Mutations in a minibinder against a CRM domain protein

The target was a CRM domain-containing protein from Pseudomonadota. Its site combined a helix face bearing both hydrophobic and charged side chains, a loop leading into a strand, and a second loop near the C-terminus.

Target sequence: MKLSTKQIAHLRGLAHSLNPVVMIGNNGLTENVVKEIELNLNVHELIKVQVAGDDRVARKAIFDEICKLTNAVAVHHIGKQLVFYRASSTVKESAKVVIPKL

Starting binder, 76 residues: SPAGSERARRRAAAVSERFLRTLARMPPSPLLELIREVYLRAYERNARSPDSLRQLVWKIEGLIEYVEEELREAAQ

Predicted starting complex, target first:
């Protein structure tokens, strides 16, 4: 799924106040972490993940790998926070994240 | 404020109780254990401030809806 620059900026704004749903520690992107991310995407569509470590290149690699494994949209990477979006069939229409067509 | 914080705690407790009753209807499975772990993580990360308690409520409500959908599909 591809989103426009304006749509991504909208999602970034919505995500600003979110608390992380998943914390990725020094063991990195494990199978259990991926399962947690998948469930949280199915439940909430727009999620924030916090990643440990001081290496920006390593955090970017984790960001890209999560997108690859989950087919989520890369919304935002700032500092140690990663933001993802994926539409979910289990979320009621009234609770879905609204993405303006712009 | 203390009044707003108490209201948020009561809402979180009520929605947590509803979630646990809903979850109890699921049969034992790896999915059940994953949902339980996600709930515990959400609680651990969000139970400390009024703003985080509002996010806890929102997260638990999402989990309730997810579990209810799983139960509906299992009943088909």
């Amino acid at each position: 799924m591809k989103l426009s620059t304006k749509q991504i900026a909208h999602l970034r704004g919505l995500a600003h106040s979110l608390n992380p749903v998943v914390m990725i520690g020094n063991n990195g992107l494990t199978e259990n972490v991926v399962k947690e991310i998948e469930l949280n995407l199915n439940v909430h569509e727009l999620i924030k993940v916090q990643v440990a470590g001081d290496d920006r290149v390593a955090r970017k690699a984790i960001f890209d790998e999560i997108c690859k494994l989950t087919n989520a949209v890369a919304v935002h990477h700032i500092g140690k926070q990663l933001v993802f979006y994926r539409a979910s069939s289990t979320v009621k229409e009234s609770a879905k994240v609204v993405i303006p067509k712009l | 404020s203390p009044a707003g914080s108490e209201r948020a705690r009561r809402r979180a407790a009520a929605v947590s109780e509803r979630f646990l009753r809903t979850l109890a209807r699921m049969p034992p499975s790896p999915l059940l254990e994953l949902i339980r772990e996600v709930y515990l993580r959400a609680y651990e990360r969000n139970a400390r401030s009024p703003d985080s308690l509002r996010q806890l409520v929102w997260k638990i409500e999402g989990l309730i809806e997810y579990v209810e959908e799983e139960l509906r599909e299992a009943a088909q």

The target helix presented residues from Lys35 to His44, the loop and strand spanned Ser17 to Met23, and the second loop held Thr90 and Lys92. The binder faced them with its second and third helices. All structures and binding outcomes here were computed, and none was measured. Each variant was made from the current lead and compared with it, beginning with the starting design.

1. Ser52Ala removed a hydroxyl in binder helix 3 that hydrogen-bonded to target Asn19. The predicted effect was negative, and no reliable complex emerged. Losing the hydrogen bond may have contributed, although alanine's own shape and backbone preferences could also have mattered.

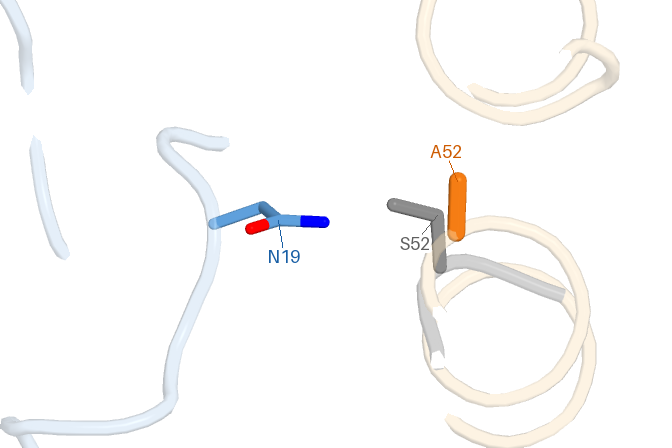
Ser52Ala beside target Asn19, with the old side chain gray, the new one orange and the target residue blue. Only one of the repeated predictions is pictured each time, with dashes for its possible hydrogen bonds; only those that persist from model to model count as bonds in the text.

2. Tyr66Gln replaced a helix 3 ring that rested against target Leu39, Val43 and Thr90. Computed binding went down sharply, and the binder's placement became uncertain. Glutamine can form hydrogen bonds, but it probably lacked the broad, flat surface needed to cover this largely nonpolar patch.

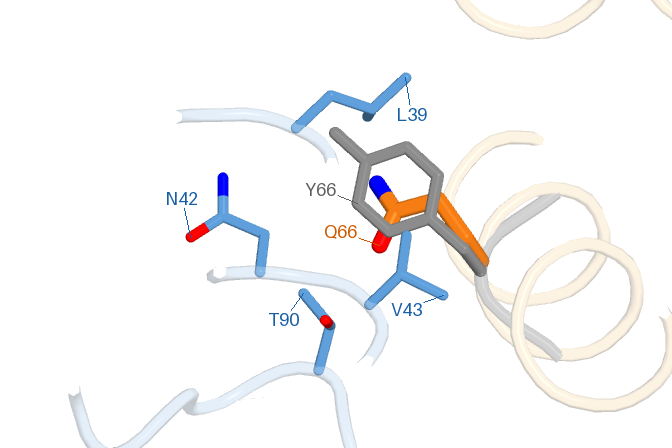
Tyr66Gln overlaid on the earlier pose, with target Leu39, Asn42, Val43 and Thr90.

3. Tyr66Asn put a shorter amide in place of the same ring. This variant was predicted to bind far worse and had no dependable pose. Asparagine was presumably too short and polar to span the target's helix and neighboring loop.

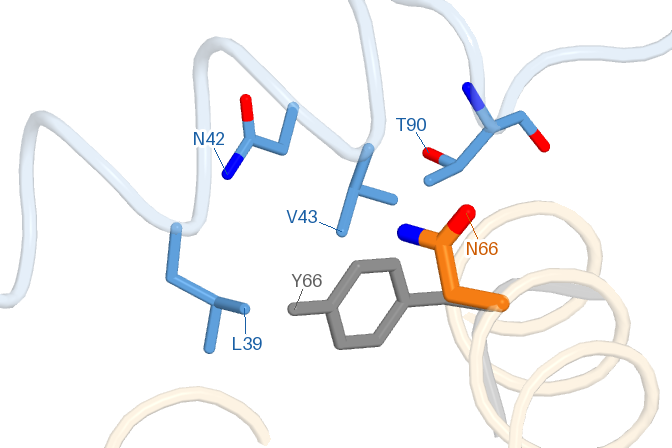
Tyr66Asn overlaid on the earlier pose, near target Leu39, Asn42, Val43 and Thr90.

4. Tyr66Ala cut the side chain lying on that patch down to a methyl group. It was predicted to destabilize the complex greatly, leaving the geometry unresolved. Since alanine adds no polar group, the missing ring seemed a likelier common cause than the amides' polarity alone.

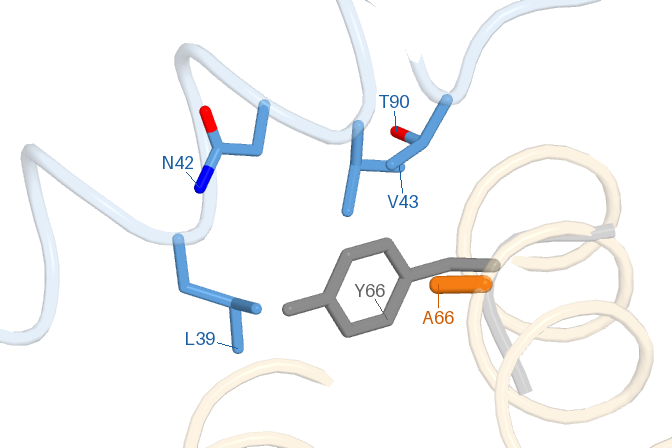
Tyr66Ala placed in the earlier pose, with target Leu39, Asn42, Val43 and Thr90.

5. Arg45Phe changed a helix 2 arginine that hydrogen-bonded to the backbone of target Val21 and lay along Val22 and Met23. The variant was far inferior by the score and could not be placed confidently. Phenylalanine offers hydrophobic surface but no hydrogen bond donor, so it probably left that backbone without a partner.

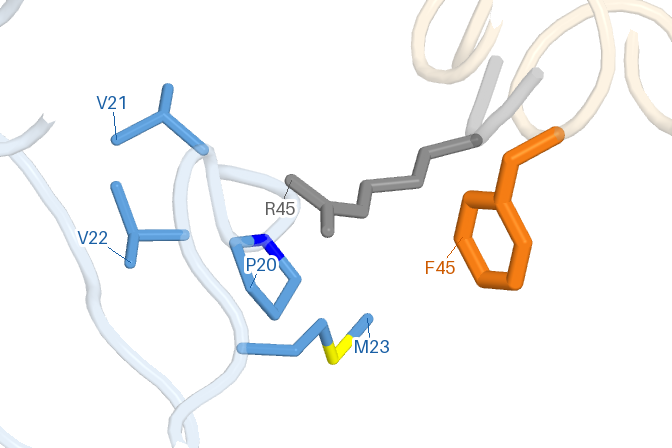
Arg45Phe overlaid on the earlier pose, with target Pro20, Val21, Val22 and Met23.

6. Leu63Tyr enlarged a helix 3 residue that touched target Val43. The predicted effect was strongly negative, with no trustworthy arrangement of the two chains. Leucine against valine is a compact hydrophobic pairing, and a rigid ring with a polar tip may not have fitted.

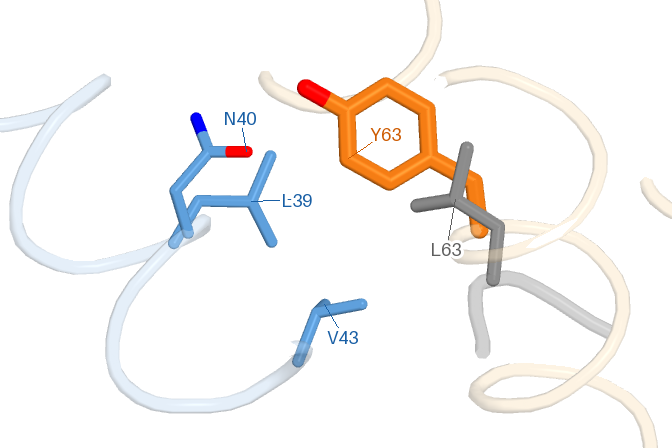
Leu63Tyr with target Leu39, Asn40 and Val43.

7. Arg45Lys kept the positive charge on the binder residue that met target Val21, Val22 and Met23. Computed binding went down, though less than with phenylalanine, and the pose was uncertain. Charge and a long chain apparently substituted only partly for arginine, whose flat guanidinium group reaches farther and offers more hydrogen bond donors.

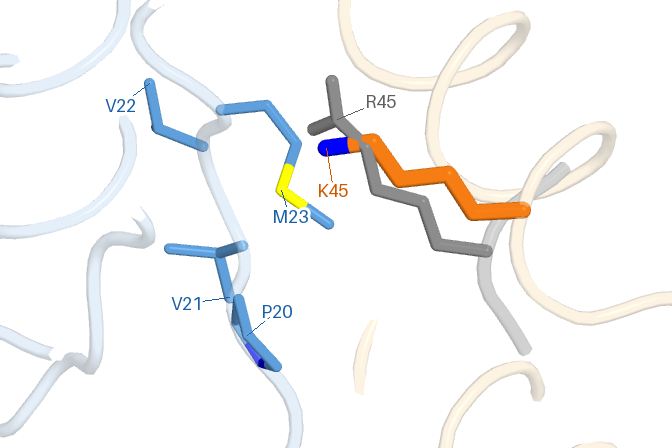
Arg45Lys with target Pro20, Val21, Val22 and Met23.

8. Arg41Ala truncated the helix 2 residue that formed a salt bridge with target Glu36. The variant was predicted to bind much worse, and its position on the target was poorly defined. Alanine cannot pair with a carboxylate, which suggested that this bridge helped anchor helix 2.

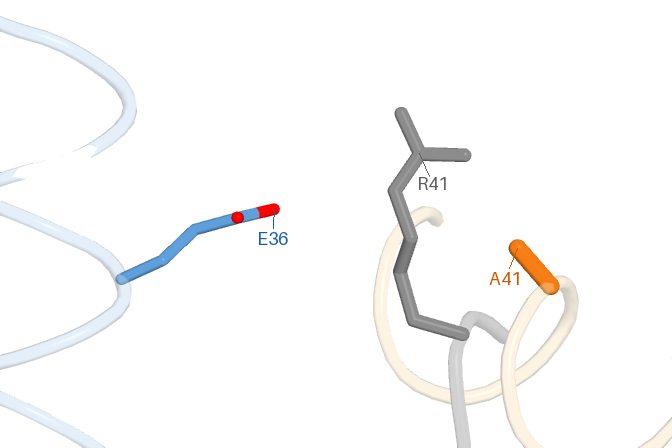
Arg41Ala placed in the earlier pose, beside target Glu36.

9. Arg45Val put a short, branched side chain where the binder's arginine had reached the backbone of target Val21. Computed binding fell steeply, without a convincing pose. Like phenylalanine, valine has no side-chain donor, and the shared result pointed to a need for one here.

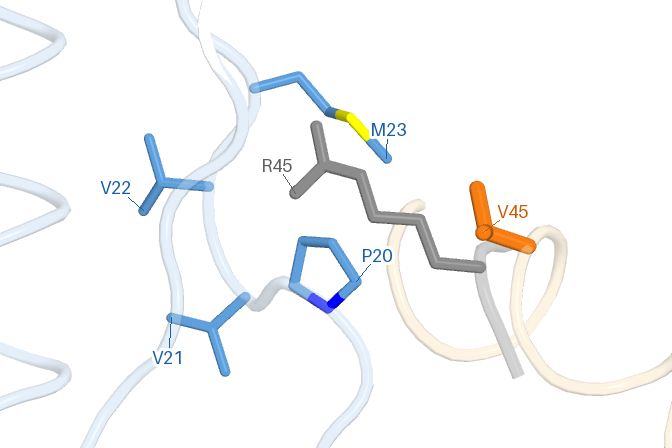
Arg45Val overlaid on the earlier pose, with target Pro20, Val21, Val22 and Met23.

10. Tyr66Ile exchanged the binder's ring over target Leu39, Val43 and Thr90 for an aliphatic side chain. By the score it was far inferior, and its contacts could not be assigned reliably. Hydrophobicity alone seemed insufficient without tyrosine's length and shape.

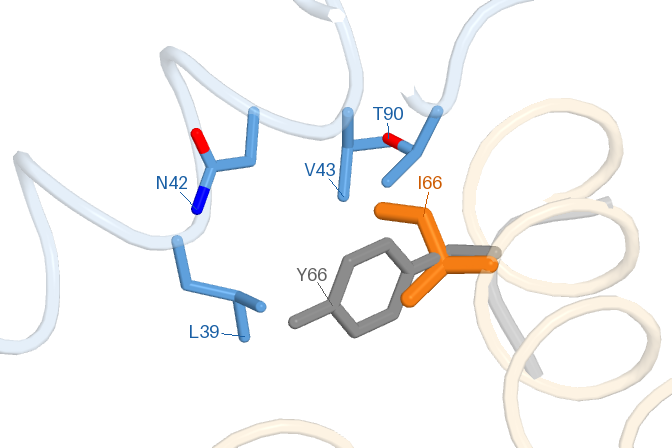
Tyr66Ile placed in the earlier pose, with target Leu39, Asn42, Val43 and Thr90.

11. Leu34Pro altered a helix 2 residue nestled against target Lys35, Glu36 and Leu39. It was predicted to destabilize the complex, and no clear binding mode remained. Proline has less reach and no backbone NH, so it may have disturbed both the packing and the helix. The starting design was still the current lead.

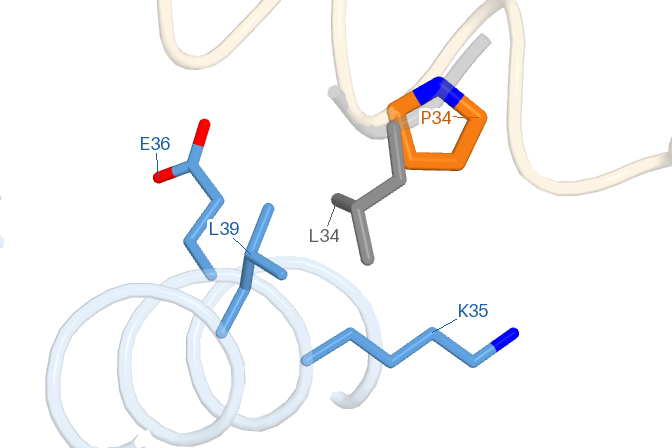
Leu34Pro overlaid on the earlier pose, with target Lys35, Glu36 and Leu39.

12. Glu65Ser shortened and neutralized a helix 3 residue that lay against target Lys92 and formed a salt bridge with it. Computed binding went up greatly, making this the current lead. Ser65 only grazed Lys92, while binder Glu69 gained contact with target Thr90 and binder Trp58 lost contact with target His44. A salt bridge to a loop lysine can cost as much in desolvation and lost mobility as it returns, and the smaller residue may have let helix 3 settle more favorably.

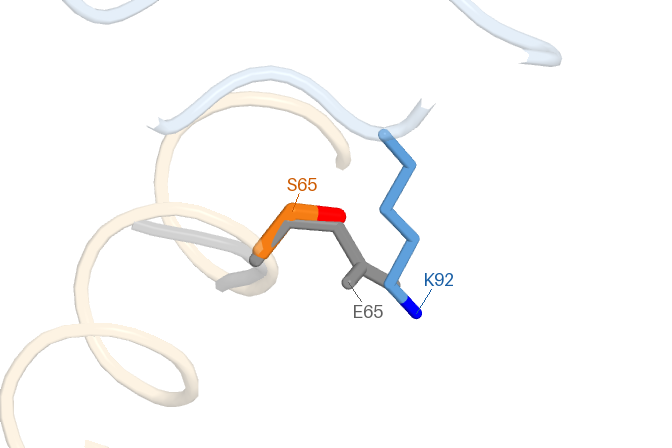
Glu65Ser beside target Lys92.

13. Ser52Gly, added on top of Glu65Ser, removed the binder side chain that hydrogen-bonded to target Asn19. The predicted effect was positive, and the double mutant became the current lead. Gly52 made little contact with Asn19, and binder Lys59 no longer leaned on target Val21. These losses did not explain the gain, but the hydrogen bond appeared dispensable here. Glycine may have offered room or flexibility that alanine could not, although alanine was tested only without Glu65Ser.

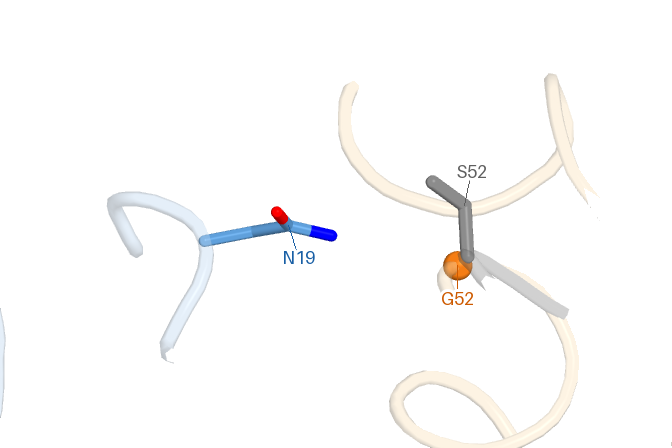
Ser52Gly beside target Asn19.

14. Ile35Met swapped a branched helix 2 residue, which touched target Leu39 in the current lead, for a longer, unbranched one. The variant was predicted to bind far worse. Methionine still touched Leu39, so the contacts gave no explanation. Its greater flexibility or altered packing within the binder might have been responsible.

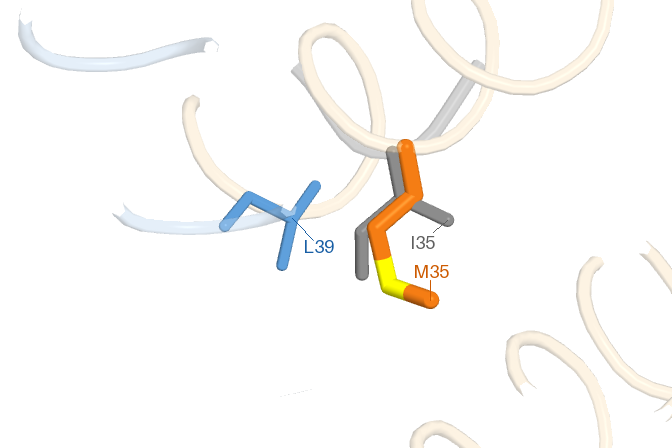
Ile35Met beside target Leu39.

15. Tyr66Leu replaced the binder's tyrosine, which in the current lead touched target Asn42 as well as Leu39, Val43 and Thr90. The predicted effect was large and negative, with no well-defined complex. Leucine suits helices, so inadequate coverage of the patch was a more plausible cause than a weakened helix.

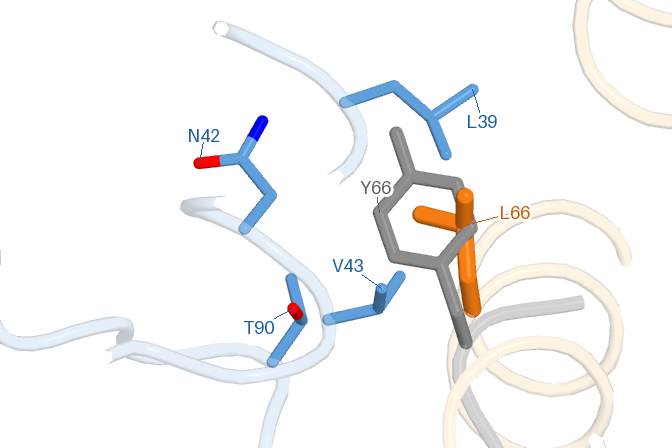
Tyr66Leu with target Leu39, Asn42, Val43 and Thr90.

16. Tyr66Ile removed the ring from that same target patch, this time with Ser52Gly and Glu65Ser present. Computed binding again dropped sharply, and the placement was unreliable. The two retained mutations apparently had not relieved the binder's dependence on tyrosine.

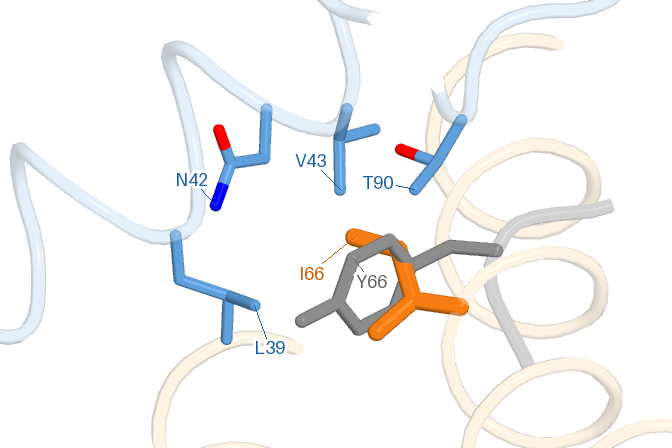
Tyr66Ile with target Leu39, Asn42, Val43 and Thr90.

17. Leu34Val shortened the binder residue that contacted target Lys35, Glu36 and Leu39. It was inferior by the score. Val34 kept Lys35 and Leu39 but lost Glu36, which binder Val38 now touched. That new contact seemingly did not make up for leucine's reach, and valine's lower helix propensity may have added to the cost.

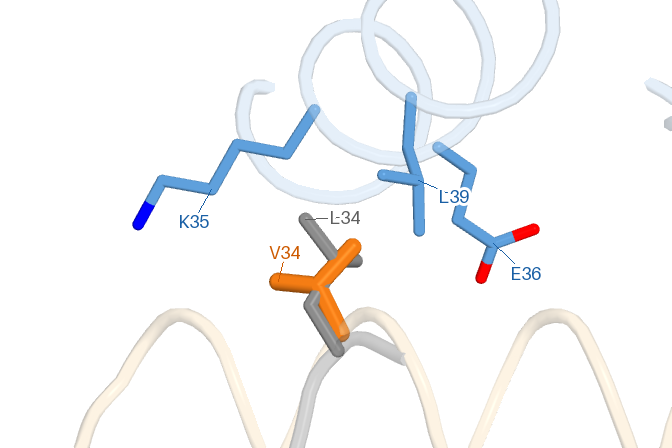
Leu34Val with target Lys35, Glu36 and Leu39.

18. Tyr66Thr kept a hydroxyl but removed the ring that covered target Leu39, Asn42, Val43 and Thr90. It was predicted to destabilize the complex severely, leaving the pose in doubt. Threonine holds its hydroxyl close to the backbone and probably could not reach across the patch.

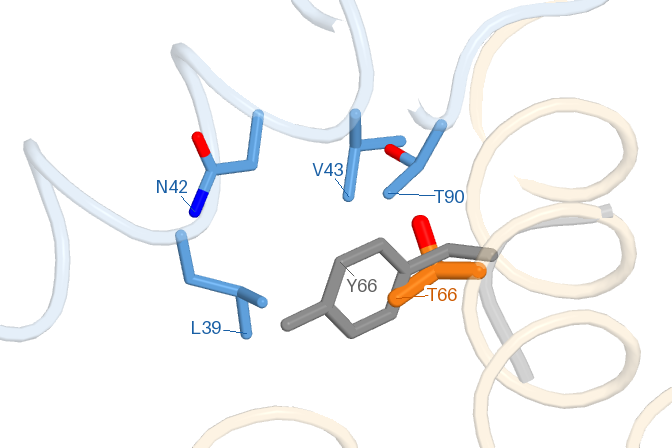
Tyr66Thr overlaid on the earlier pose, with target Leu39, Asn42, Val43 and Thr90.

19. Tyr66Arg offered the same target patch a long side chain with a flat, charged end. The variant was predicted to bind much worse. Arg66 touched only target Val43, while binder Lys59 regained contact with target Val21. A flexible, strongly hydrated side chain was likely a poor substitute for an aromatic face.

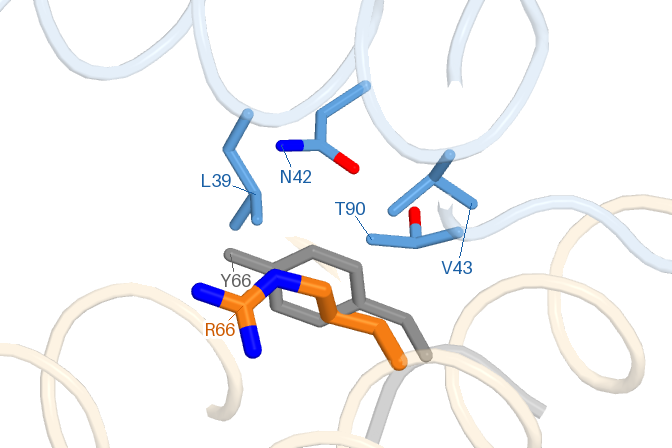
Tyr66Arg with target Leu39, Asn42, Val43 and Thr90.

The best design overall was variant 13, which carried Ser52Gly and Glu65Ser and was predicted to bind far better than the start.

Final sequence: SPAGSERARRRAAAVSERFLRTLARMPPSPLLELIREVYLRAYERNARSPDGLRQLVWKIEGLISYVEEELREAAQ

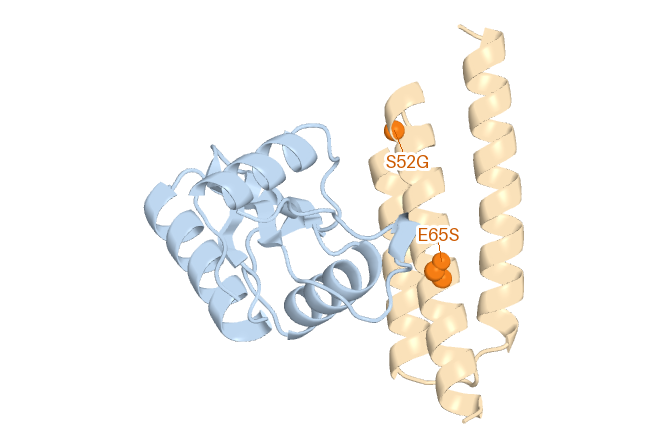
The final complex, with the target pale blue, the binder pale orange and the changes Ser52Gly and Glu65Ser as orange spheres.

The predictions favored closely fitted hydrophobic packing against the target helix. Binder Leu34, Ile35 and Val38 gathered around target Leu39, binder Leu63 met target Val43, and binder Tyr66 stretched from that helix to target Thr90. Tyrosine far outscored every replacement, although no other aromatic residue was tried there.

They also favored two binder arginines, Arg41 to pair with target Glu36 and Arg45 to hydrogen-bond to the backbone of target Val21. Binder Asn46, Gln55 and Lys59 made hydrogen bonds to the target loop around Asn19, while binder Trp58 and Glu69 touched target Leu18 and Thr90, respectively. These residues, like Val38, were never varied, so their importance remained untested.

Small residues were preferred at two binder positions, serine at 65 and, alongside it, glycine at 52, even though each gave up a polar contact. The changes to avoid, by these predictions, were losing the ring at 66, replacing either arginine, shortening Leu34, and introducing tyrosine at 63, methionine at 35 or alanine at 52.